The target was rice glutaredoxin-C5 (Oryza sativa subsp. japonica): MQYGAAAAEQAWYMPAAAMVVAAAAETAAERVERLASESAVVVFSVSSCCMCHAVKRLFCGMGVHPAVHELDLDPRGRDLERALARLVGAGGAAAAAVPVVFIGGKLVGAMDRVMAAHINGSLVPLLKEAGALWL

The starting design was a 71-residue minibinder: NLPGESPRARRRRKVMIFLDGFAEHIRRHEAKLARAKASGEYSDAEVRRQERIVARERQDYPDFIEKYLNN

Predicted complex (target, then binder):
């Protein structure tokens, strides 16, 4: 089964080994979903982006320390950018939609949605539900 | 929300909190650029690239104000 040597060996374990080998190849969309689920607050970011910095600073001022994923430093950053753009509904020609924020594994959105949630006060309840703010 | 604060005042205050972070980033970037120029460690091409980025950031700031404060 997990005898994942050459292709001939893969054929010997085909039902289970093929599934195991295929499962080891994570798509960009699967990586976004996994990273978003691993922390209470996740920010996909580009390290030179003013908007991204402002969002990170906003969370820190609230006492929240997001897991930050800097796309410009990730070898798969372009693939992640495309997956994120599809999630937030950005056009294909649009630049990266960063910052993109997830709270409690749920997409909050890109900058306009994050700003709206900040202004209307809904970030705090979302953060509490995710366990990022205590009481 | 602050006591007695109108919805318009609350929006302005919260946008200004965000703008402070935006402005801080620009100031830090300008300071880093000034140090890079003084050190001589970076090529002219790298310095010019960073100058263009800072110029875009400076233009983005008033565009942000127009979008979120003047709605």

The site on the target was mostly helical. At one end, the Ser47 to Cys49 loop led into a helix carrying Cys50, Met51, His53 and Arg57. Ala54, Val55, Leu58, Met111 and Met115 formed a nonpolar middle, with Asp112 nearby and His118 and Ile119 at the other end. The binder laid its first helix across this surface, while its second helix met target Cys50, Met51, Asp112 and Met115. All structures and outcomes described here were computed rather than measured.

The first mutant carried F18M, in the binder's first helix, and was predicted to enhance affinity. Phe18 had rested against target Ala54, Val55, Met111 and Met115. Met18 gave up Met111 but kept the rest and reached Leu58 and His118. A flexible side chain may have followed this nonpolar surface better than a rigid ring. The change was carried forward.

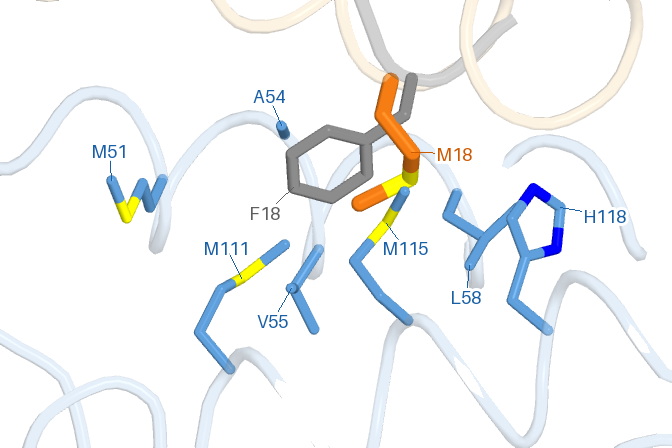
F18M is shown with the old side chain in gray, the new one in orange, and target residues including Ala54, Leu58, Met115 and His118 in blue. Each close-up shows one of several predicted models, with close polar atoms joined by dashes; a bond that most other predictions lack is treated as absent in the text.

With E24Y, the modelled binder held the target more loosely than the best design so far. Glu24, on the first helix, had formed a salt bridge with target Arg57. Tyr24 lay against His53 and Arg57 but offered no negative charge, and the backbone of binder Asp20 also lost its hydrogen bond to Arg57. Extra packing apparently could not replace these polar contacts, and Glu24 stayed.

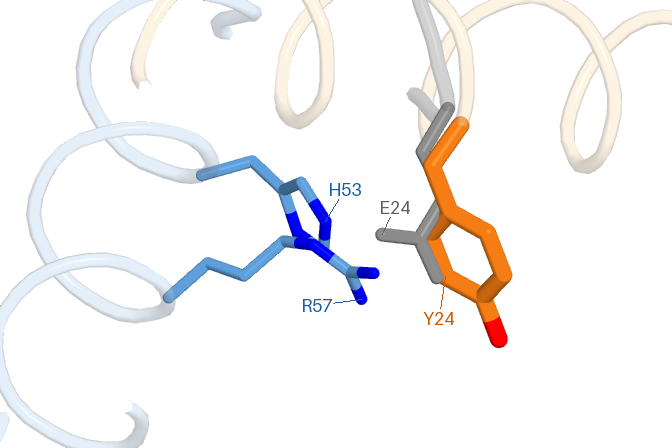
E24Y is shown beside target His53 and Arg57.

Together, D20W and H25D decreased the predicted affinity and were dropped. Trp20 found no stable partner, and the backbone hydrogen bond to target Arg57 disappeared. His25 had covered target Ser48, Cys49, Cys50 and His53, whereas Asp25 kept only Cys50 and paired with Arg57. The binder shifted, its Arg11 gaining hydrogen bonds around target His118 as its Lys14 lost them. Either change could have been responsible.

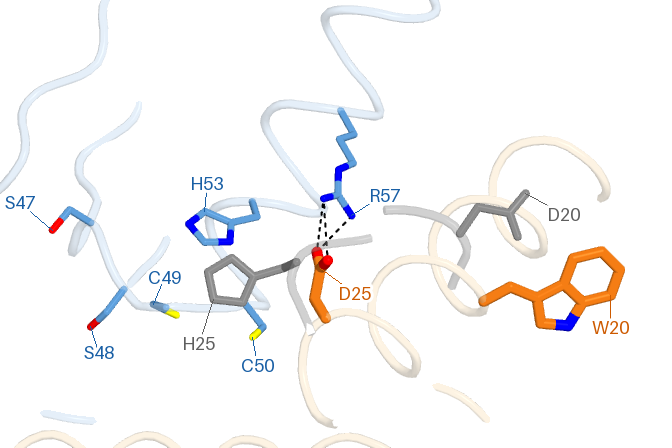
H25D and D20W are shown with target Ser48, Cys50, His53 and Arg57.

After K14S, the binder was expected to bind far more loosely. Lys14, on the first helix, had leaned on target His118 and Ile119, hydrogen bonding to His118 through both its backbone and its side chain. Serine was probably too short to do the same, although the mutant could not be placed reliably on the target, so its contacts were unknown. Lys14 was retained.

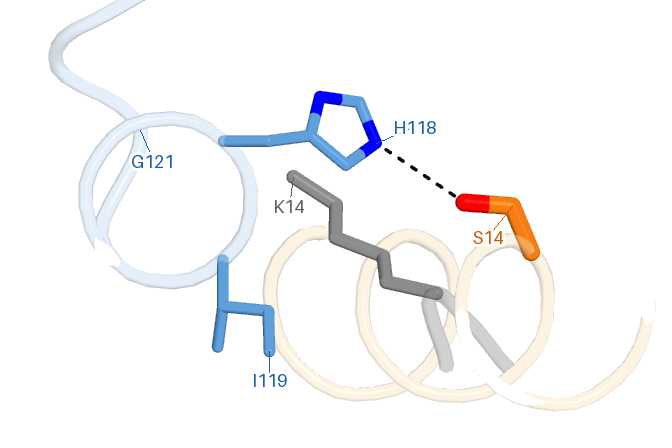
K14S is shown near target His118, Ile119 and Gly121.

The pair R10Y and I26V was predicted to be roughly neutral for affinity. Arg10 had only grazed target Ile119, and Tyr10 hydrogen bonded to that residue's backbone. Val26, like Ile26, hardly reached target Cys50. Meanwhile, binder His25 lost its hydrogen bond to target Ser48 and its contact with Cys49, so gains and losses may have cancelled. Neither change was kept.

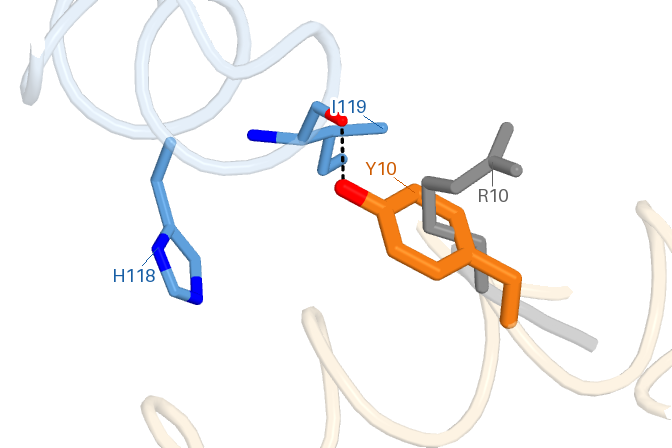
R10Y is shown beside target His118 and Ile119.

The mutant combining F22M and H25F was computed to bind far more tightly than the best design so far, and replaced it. Met22 covered target Cys50 and Met51, as Phe22 had. Phe25 kept the histidine's contacts with target Ser48, Cys49, Cys50 and His53, without the hydrogen bond to the Ser48 backbone. Elsewhere, binder Phe64 gained target Met111, while binder Val15 and Asp20 lost their contacts. A less polar ring at 25 or a more adaptable chain at 22 may have improved the fit, but their effects were not separated.

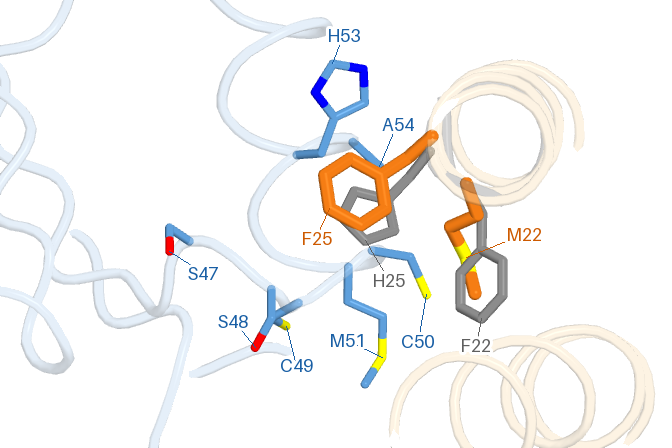
H25F and F22M are shown with target Ser48, Cys49, Cys50, Met51 and His53.

Early in the first helix, the R11L change lowered the predicted affinity. Arg11 had rested on target Ile119. Leu11 kept that contact and added packing and a backbone hydrogen bond to His118. However, binder Lys14 lost its hydrogen bonds to His118 and its contact with Ile119. The local gain seemed to come at a neighbour's expense, and Arg11 stayed.

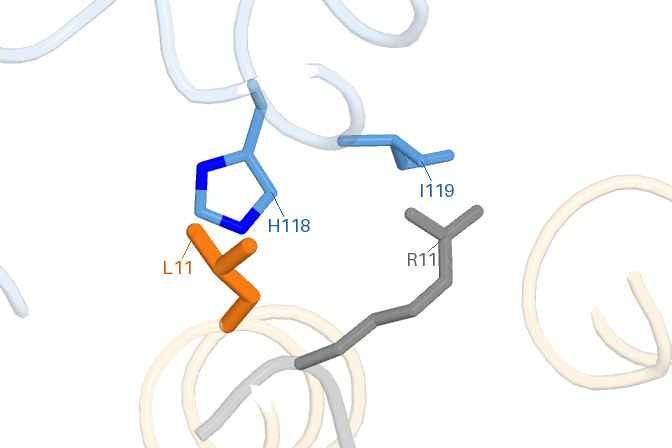
R11L is shown near target His118 and Ile119, with the old binder laid onto the new pose.

After M22F and Y68H, binding was expected to be far weaker. Phe22 still met target Cys50 and Met51 and added Ala54, but binder Phe64 lost Met51. On the second helix, His68 stayed against target Met115 without the hydrogen bond that Tyr68 had made to Asp112. Crowding at 22, shorter reach at 68, or both could explain the result. Both changes were discarded.

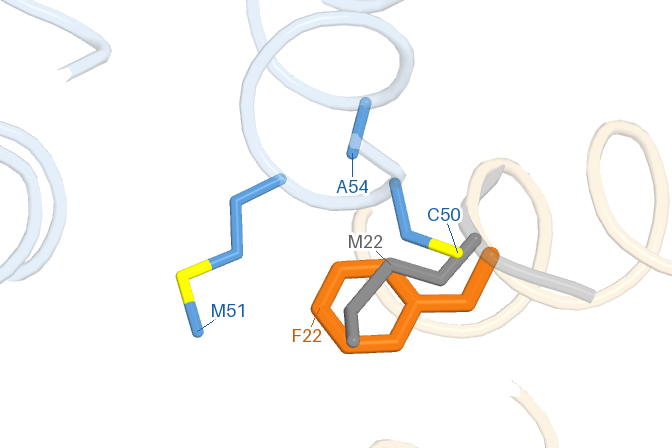
M22F is shown with target Cys50, Met51 and Ala54.

For E24N with F64V, the prediction was a large reduction in affinity. Asn24 preserved the hydrogen bond that Glu24 by then made to target His53, but lost the salt bridge to Arg57. Phe64 had lain among target Met51, Met111 and Met115, while the smaller Val64 only brushed Met51 and Met115. Charge pairing and nonpolar packing were lost together, so neither could take the blame alone. The mutant was set aside.

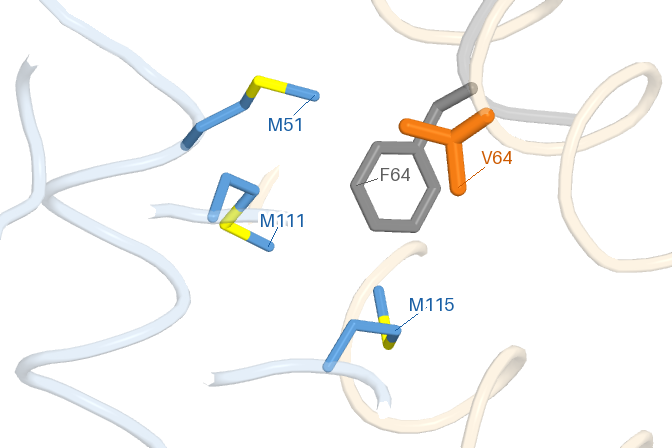
F64V is shown with target Met51, Met111 and Met115.

With R56Y, the modelled binder was about as tight as the best design so far. Neither Arg56 nor Tyr56, on the second helix, made lasting contact with the target, which probably explains why such different side chains fared alike. The change was not adopted.

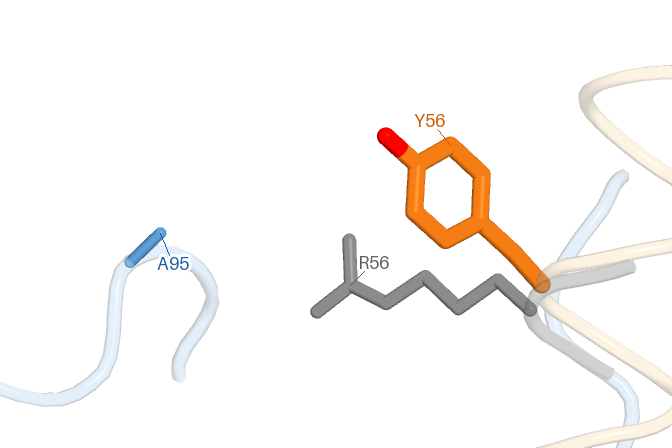
R56Y is shown with target Ala95.

Made together, M18F and F25H greatly decreased the predicted affinity. Both restored starting residues. Phe18 touched everything Met18 had, plus target Met111, and His25 had the same packing partners as Phe25, so the contacts did not explain the loss. The direction agreed with the earlier comparison at position 18, although each change's share was unknown. Met18 and Phe25 remained.

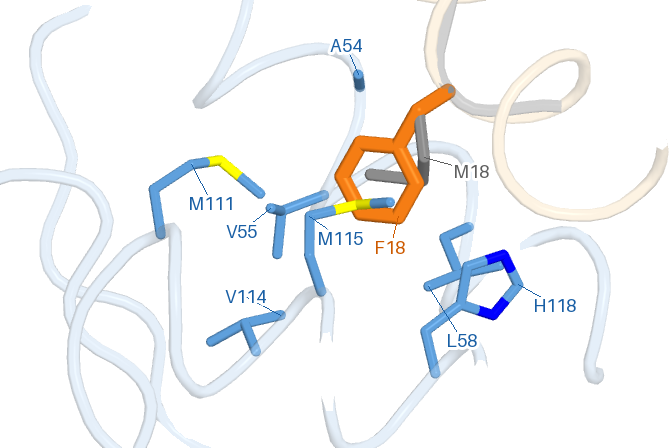
M18F is shown among target Ala54, Val55, Leu58, Met111, Met115 and His118.

After G21Y, the binder was expected to bind much as before. Gly21, on the first helix, had made only glancing contact with target His53, Ala54 and Arg57, and Tyr21 settled against Ala54 and Arg57. There seemed to be room for a ring here but little reward for it, and Gly21 stayed.

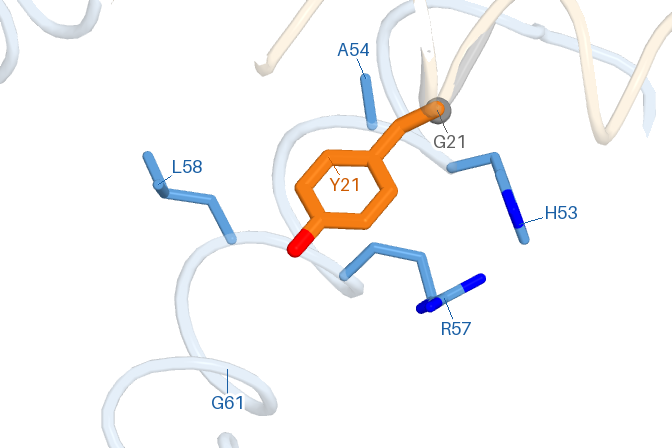
G21Y is shown with target His53, Ala54 and Arg57.

The M18L change came out as roughly neutral for predicted affinity. Leu18 shared the methionine's contacts with target Ala54, Val55, Leu58 and Met115, and exchanged His118 for Met111. Taken with the phenylalanine comparison, this suggested that the patch suited a medium-sized aliphatic side chain, branched or not. Met18 was retained.

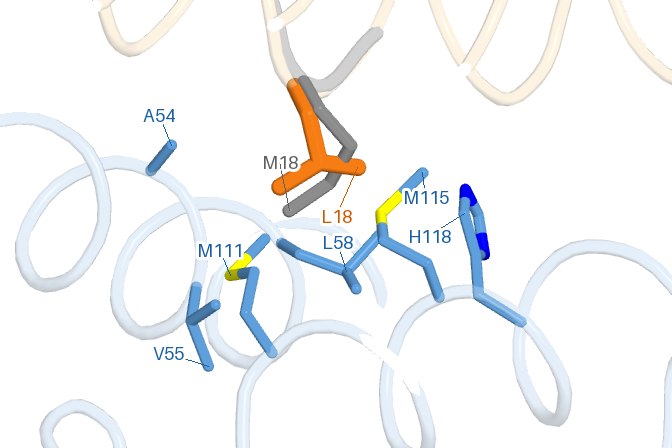
M18L is shown among target Ala54, Val55, Leu58, Met111, Met115 and His118.

The E57S mutant was computed to bind more tightly than the best design so far, and took its place. On the second helix, binder Glu57 and Ser57 both touched target Cys50, and binder Ile26 lost its contact with that cysteine. No new contact accounted for the gain. One possibility is that a small, neutral side chain avoided the cost of partly burying a charge.

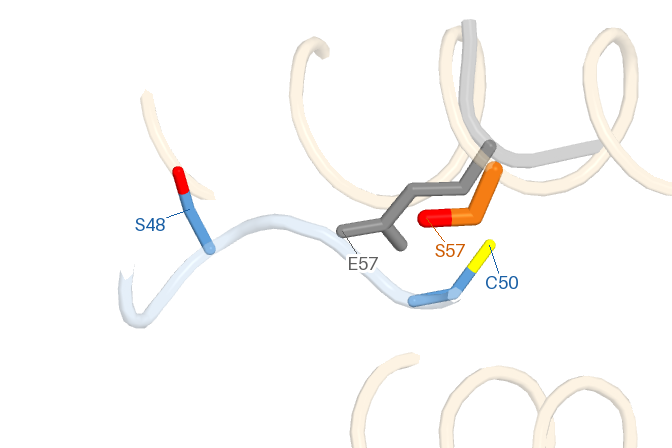
E57S is shown beside target Ser48 and Cys50.

At the same binder position, S57Y reduced the predicted affinity. Tyr57 kept target Cys50 and added packing on Ser48 and a hydrogen bond to its backbone, while binder Arg28 gained a hydrogen bond to target His53. Binder Ile53, however, lost Ser48. Since serine outranked both glutamate and tyrosine, small size may have mattered more here than added contacts. Ser57 stayed.

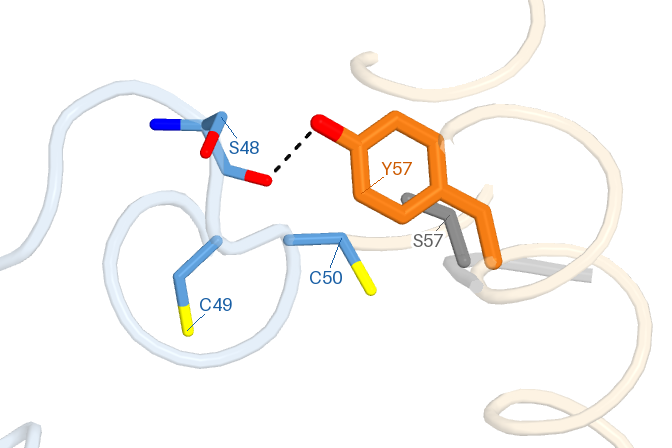
S57Y is shown with target Ser48, Cys49 and Cys50.

After K14Y, the binder was expected to bind more loosely. Tyr14 lay against target Leu58 and His118 but lacked the lysine's hydrogen bonds to His118 and its contact with Ile119. Nearby packing also rearranged, with binder Met18 trading target His118 for Met111. Both a small and a bulky replacement had now fared worse, which pointed to the reach and hydrogen bonding of Lys14, and it was kept.

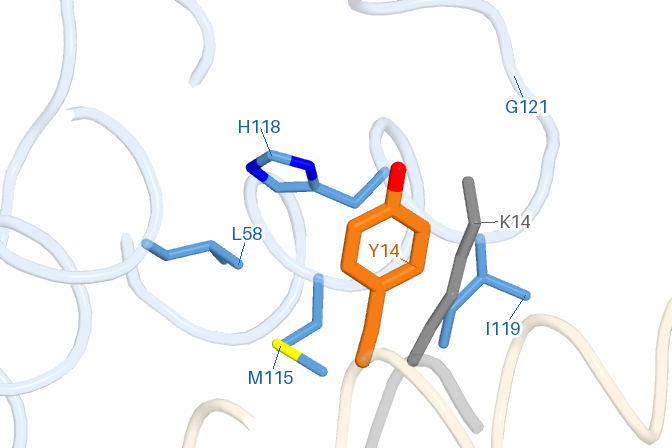
K14Y is shown with target Leu58, Met115, His118 and Ile119.

For R28N, the predicted affinity was about unchanged. Arg28, on the first helix, had only skimmed target His53, and Asn28 had no consistent partner. Binder Glu24 gained some packing against target Arg57. Position 28 appeared peripheral, and the change was not carried forward.

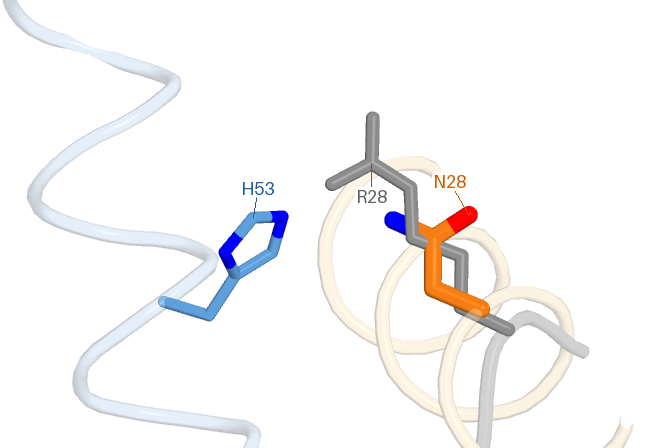
R28N is shown beside target His53.

The best design overall carried F18M, F22M, H25F and E57S. It had a confidently modelled interface and was predicted to bind far better than the start. Its sequence was: NLPGESPRARRRRKVMIMLDGMAEFIRRHEAKLARAKASGEYSDAEVRRQERIVARSRQDYPDFIEKYLNN

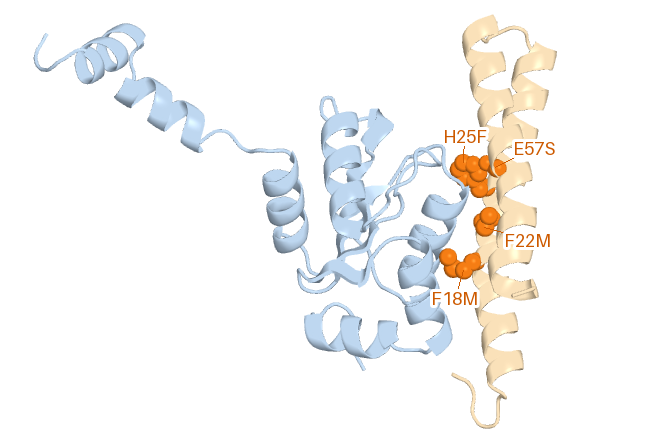
The whole final complex is shown with the target in pale blue, the binder in pale orange, and the side chains that differ from the start as orange spheres.

Against this target, the predictions favored a nonpolar core with specific polar contacts around it. Binder position 18 did best with methionine or leucine against target Ala54, Val55, Leu58 and Met115. Binder Met22 and Phe25 were favored as a pair over the target stretch from Ser48 to His53, as was a small, neutral serine at binder position 57 beside target Cys50. Binder Phe64 covered the target's methionines and Tyr68 hydrogen bonded to target Asp112, although each was tested only alongside another change. Binder Lys67 also paired with Asp112 but was never varied.

Around that core, the predictions favored Lys14 for hydrogen bonding to target His118, Arg11 against target Ile119, and an acidic Glu24 opposite target Arg57. They argued against aromatic rings at binder positions 14, 18, 24 and 57, and against gaining a local contact at the cost of the Lys14 hydrogen bonds or the Glu24 salt bridge. The changes tried at binder positions 10, 21, 26, 28 and 56 made little predicted difference, even when they added contacts.